An aspartate set among hydrophobic side chains was the most distinctive residue of this site on the target, a DUF4440 domain-containing protein from Actinomycetota. All structures and binding outcomes here were computed, with no experiment behind them.

Target: MGEPDRDAALLIAEQRLQEAQRNGDVAELDRLLDDRLVAIGPDGTRFSKADDLEGYRSGGSVVDELTQESLESLVVGTTGVTFVVCRVTGRFGGVPLTARLRYTRTWAFGADVGWRIVAAQLTVVG

Starting minibinder: SKLIGMAVTYRINSPERLAEFERLVEELKAADSIEERARISDEMRALAGEGDEYEIIVLPPFV

That aspartate, target D52, met the binder's C-terminal tail, while the binder's second helix and second strand lay against target F92 to V95. Each variant was built on the incumbent, the best design so far, and compared with it.

The first variant was I4T+V63Y. Binder I4 had grazed target G93; the terminal V63 had nestled against target L37, F47 and D52, with backbone hydrogen bonds to Q21, D52 and R105. The pair seemed to hurt predicted binding badly. No reliable pose emerged, perhaps because tyrosine overfilled the valine's pocket.

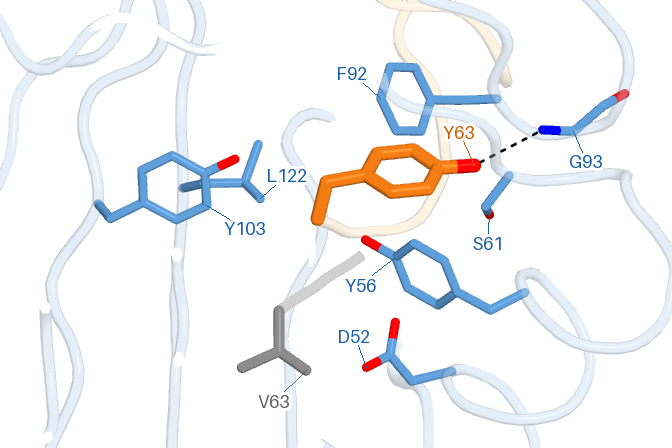
V63Y near target D52, Y56 and Y103, with the old side chain gray, the new one orange and target residues blue. Here and below, any dashes link polar atoms that lie close in one sampled model; only those that persist from model to model count as bonds in the text.

K2L+I34V changed a loop lysine salt-bridged to target D51 and a second-helix isoleucine resting on target G60 and G93. It disfavored modelled binding. The pose was uncertain, but leucine cannot form a salt bridge, and valine may have fallen short of the glycines.

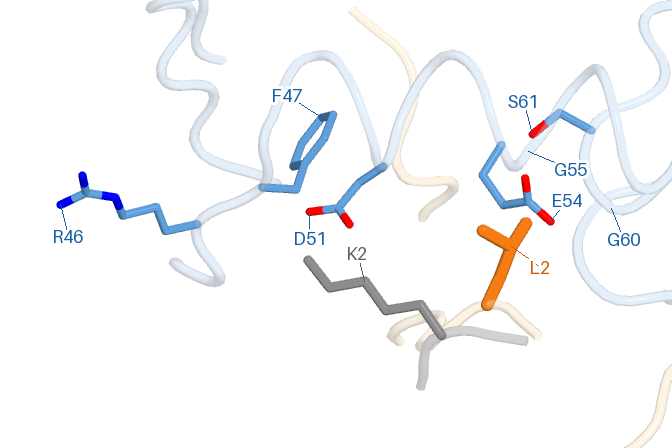
K2L near target F47 and D51.

I34E+F62I altered that same isoleucine and the tail phenylalanine, which touched target Q21, V88, F92 and L101 and made a backbone hydrogen bond to Y103. This was a predicted step backward, with no dependable placement. Losing the ring plausibly left hydrophobic space unfilled.

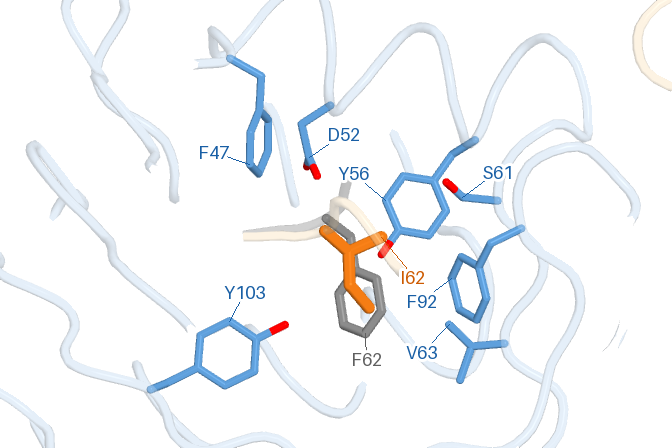
F62I near target Y56, F92 and Y103.

K2R+R37Y replaced the partner of target D51 and a second-helix arginine that hydrogen-bonded to the target's G93 backbone and leaned on V95. It ranked below the incumbent in predicted binding and could not be placed reliably. Since K2R kept the charge, I suspect R37Y.

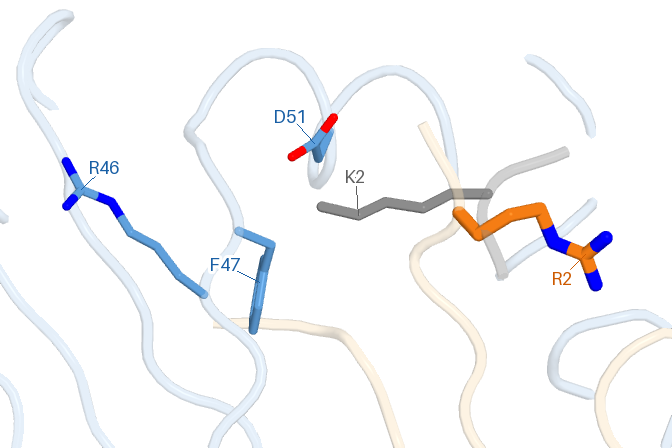
K2R near target R46, F47 and D51.

L59K+F62R changed a second-strand leucine lying against target P42 and D43, plus the ring beside target F92. Computed binding dropped steeply. No convincing complex formed, possibly because burying positive charges on this largely nonpolar surface is costly.

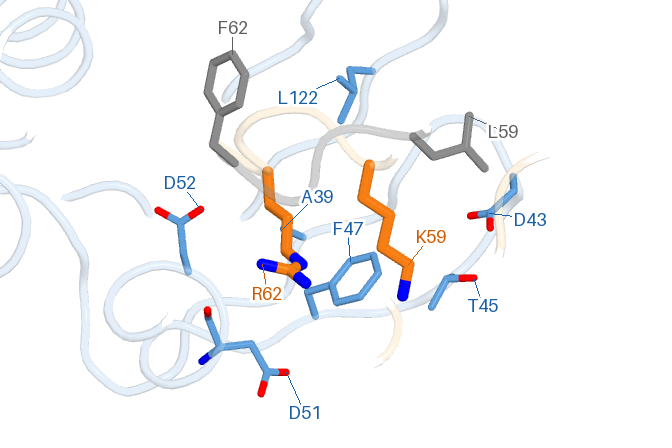
L59K+F62R near target D43, F47 and D52.

L59F+F62M put hydrophobic residues at those same contacts. It seemed to hurt predicted binding, though less severely. The pose stayed unsettled; nonpolar character alone apparently could not replace the original shapes.

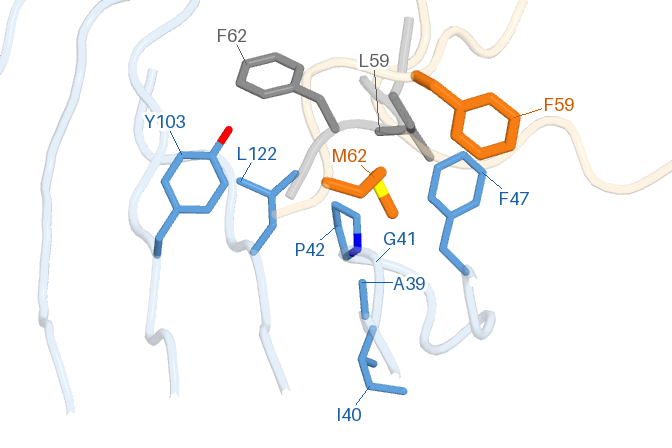
L59F+F62M near target P42, F47 and Y103.

I34L+R37N altered two helix residues that met target G93. The combination disfavored modelled binding and left the contacts unresolved. Asparagine may have been too short to reach the backbone that arginine had bonded.

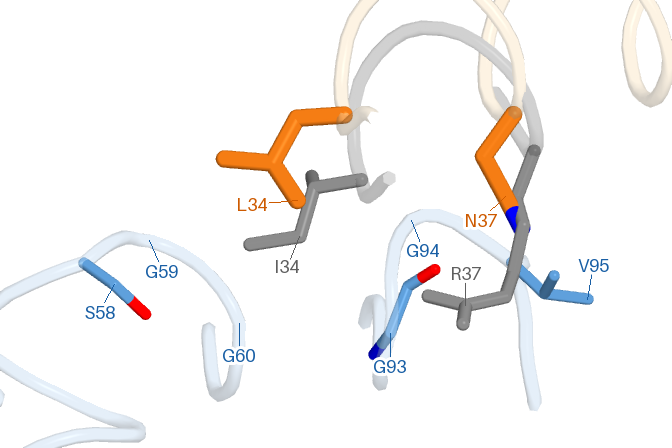
I34L+R37N, laid onto the earlier pose, near target G60, G93 and V95.

S41I+V63H changed a second-helix serine skimming target V95 and P96, and the valine against target L37 and F47. Predicted binding lost ground, and no trustworthy pose resulted. Histidine's polar ring probably suited the terminal pocket poorly, though S41I could have contributed.

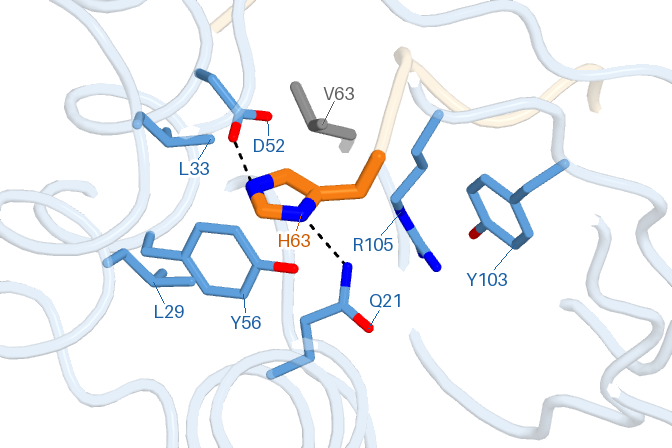
V63H near target Q21, D52 and R105.

I34Y+V58A enlarged the residue on the target's glycines and trimmed a second-strand valine touching target F92 and V95. The prediction put it below the incumbent, without a clear pose. Alanine would presumably cover less of that hydrophobic patch.

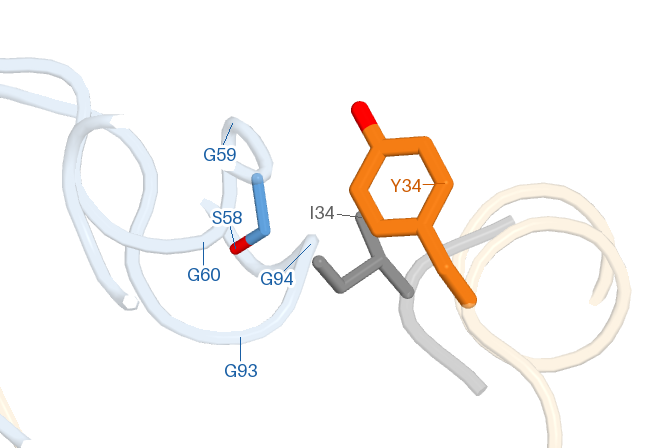
I34Y, laid onto the earlier pose, near target G60 and G93.

I34Y+L59R paired the same tyrosine with a replacement for the leucine beside target P42 and D43. Expected binding fell. With the placement unresolved, nothing supported a salt bridge to target D43, and either substitution could have been responsible.

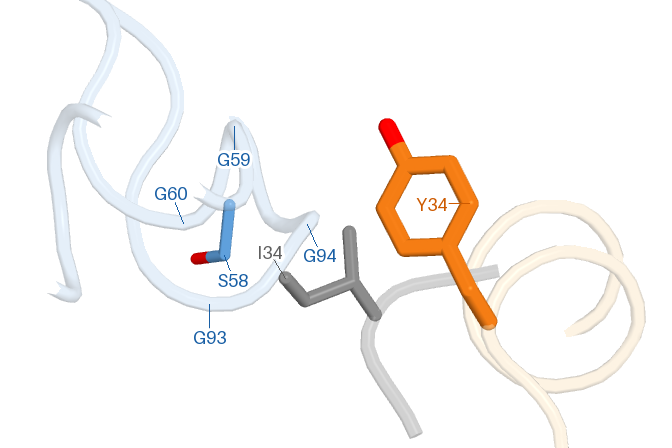
I34Y, superimposed on the earlier pose, near target S58, G59 and G60.

K2W+F62E replaced the lysine paired with target D51 and the ring against target F92 and L101. It appeared to weaken computed binding. No firm pose was found, consistent with giving up both a salt bridge and hydrophobic packing.

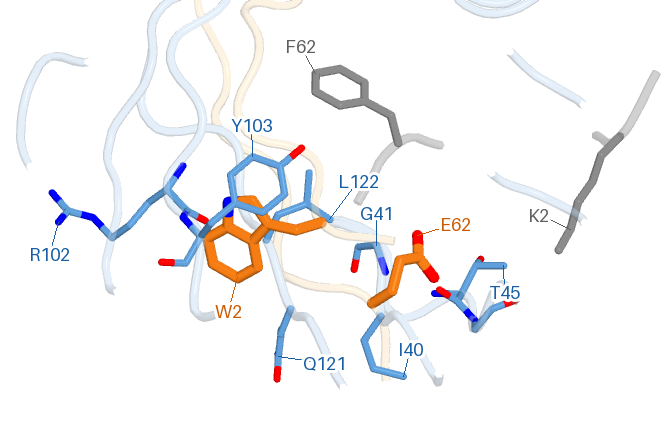
K2W+F62E, laid onto the earlier pose, near target R46, Y103 and L122.

I34N+R37I revisited the helix contacts with target G60, G93 and V95. It worked against predicted binding, and the docking was ambiguous. Isoleucine's side chain cannot donate arginine's hydrogen bond, which may be part of the reason.

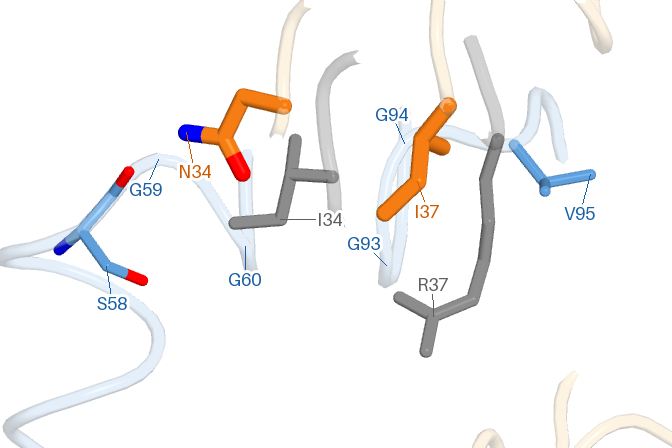
I34N+R37I, laid onto the earlier pose, near target G60, G93 and V95.

L28F+I56P changed a first-helix leucine brushing target V95 and a second-strand isoleucine pressed against it. This was a setback in modelled binding, with no settled pose. Proline lacks a backbone NH and may have disrupted the strand.

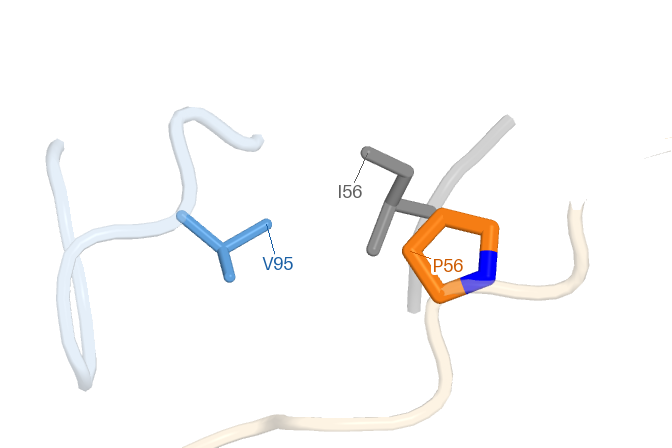
I56P near target V95.

L28F+V58T repeated the helix substitution and put a hydroxyl on the residue touching target F92 and V95. It was predicted to rank beneath the incumbent. Its contacts were indeterminate; threonine's polarity or crowding by phenylalanine could explain the result.

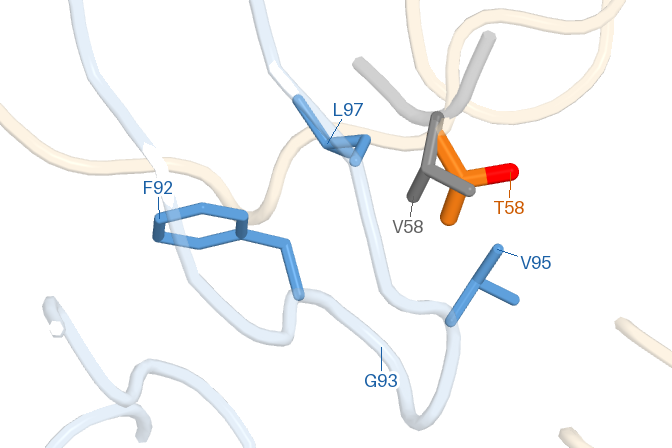
V58T near target F92, V95 and L97.

P60N+V63I replaced a tail proline with no persistent target contact and the valine against target L37, F47 and D52. Predicted binding rose, and this variant became the incumbent. Binder I63 kept that packing and reached target L33 and A39, retaining backbone hydrogen bonds to Q21 and D52 but not R105. Binder N60 found no regular partner, while binder K2 and A38 stopped packing against target D51 and G94, respectively. An extra methylene probably filled the pocket better, although removing proline may also have relaxed the tail.

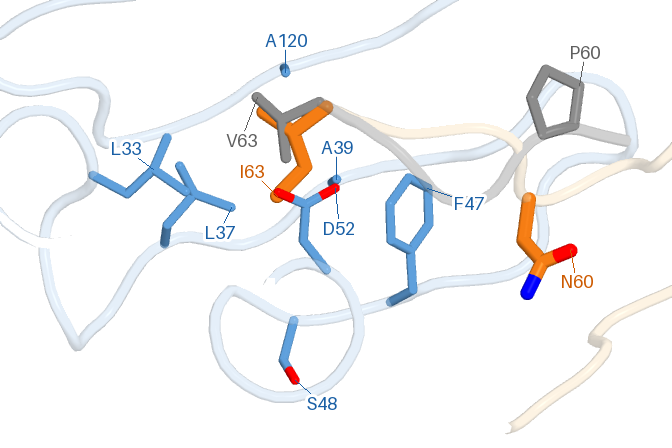
P60N+V63I with target L33, L37, A39, F47 and D52.

On that background came I4L+E50D, at first-strand and loop positions that did not consistently touch the target. The pair seemed to damage computed binding severely. No credible pose remained, and the contacts do not explain why.

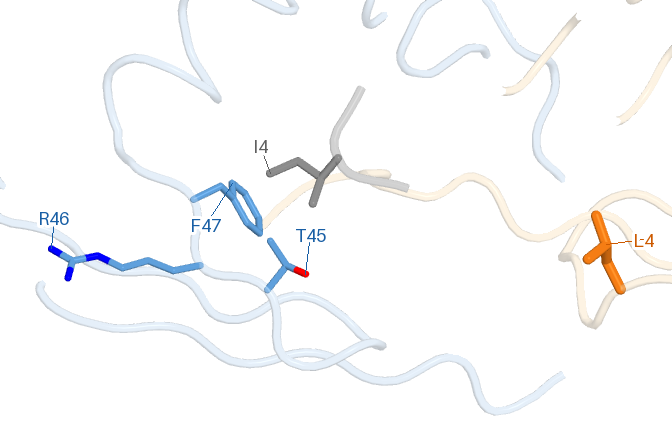
I4L, laid onto the earlier pose, near target T45, R46 and F47.

G5Y+P61Y replaced a first-strand glycine lacking any stable contact and a tail proline lying against target F92, L97 and L122. It strongly favored predicted binding and was carried forward. Binder Y5 met target P42 and V124, while Y61 lay against target F47 and D51. Binder I4 gained target P42, A38 regained target G94, L59 moved from target P42 and D43 to L101, and V58 lost target F92. The rings likely broadened and reseated the interface, though neither was tested alone.

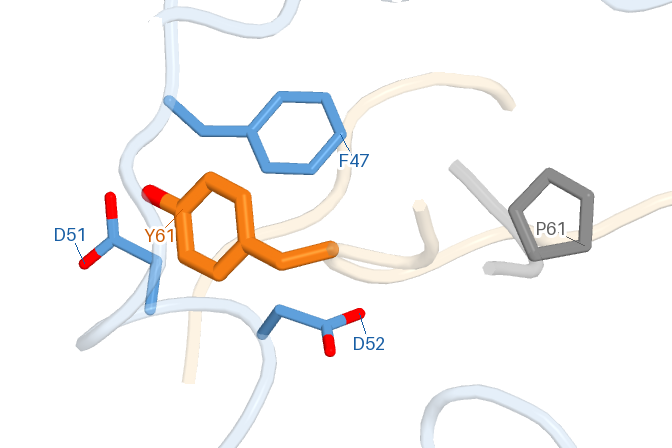
P61Y, with the old binder laid onto the new pose, near target F47, D51 and D52.

A38L+F62Y enlarged the helix alanine on target G94 and the phenylalanine now surrounded by the target's Q21, Y56, V63, F92 and L101. It ranked far below the incumbent in modelled binding, with no reliable pose. Either site may have lacked room, and a buried hydroxyl would also need a partner.

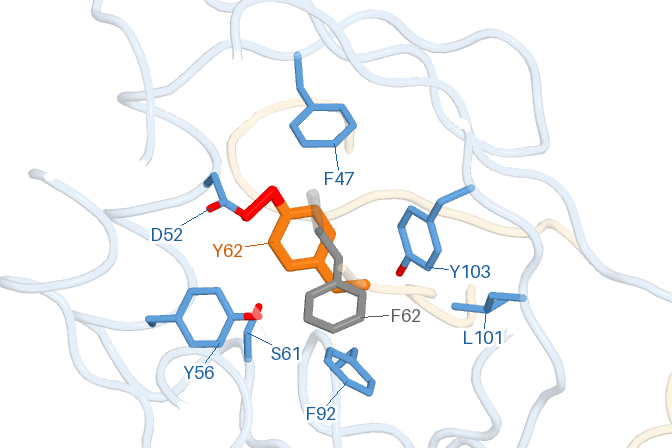
F62Y near target Y56, F92 and L101.

The best design overall carried G5Y+P60N+P61Y+V63I. It had a confidently modelled interface and was predicted to bind far better than the start.

Final sequence: SKLIYMAVTYRINSPERLAEFERLVEELKAADSIEERARISDEMRALAGEGDEYEIIVLNYFI

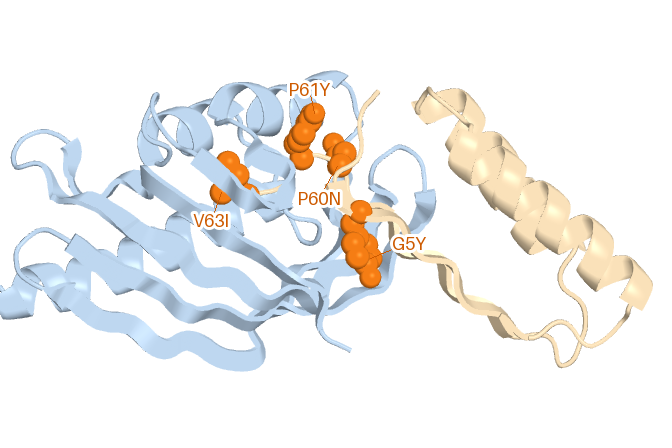
The final complex, with the target pale blue, the binder pale orange and side chains differing from the start as orange spheres.

The predictions favored a binder anchored by its tail: phenylalanine at 62 among target Y56, F92 and L101, isoleucine at 63 against target L33, L37, A39 and F47, and backbone hydrogen bonds to target Q21, D52 and Y103. Tyrosines at binder positions 5 and 61 extended the packing, and in the final model binder N60 hydrogen-bonded to target S61 and the G60 backbone. Along target G93 to V95, the favored binder kept I34, the hydrogen-bonding R37, a small A38 and aliphatic I56 and V58, with L59 against target L101. Because substitutions always came in pairs, individual blame remains tentative, but the predictions argued against replacing binder F62, I34 or R37, and against rings at 63, positive charge at 59, bulk at 38 or proline at 56.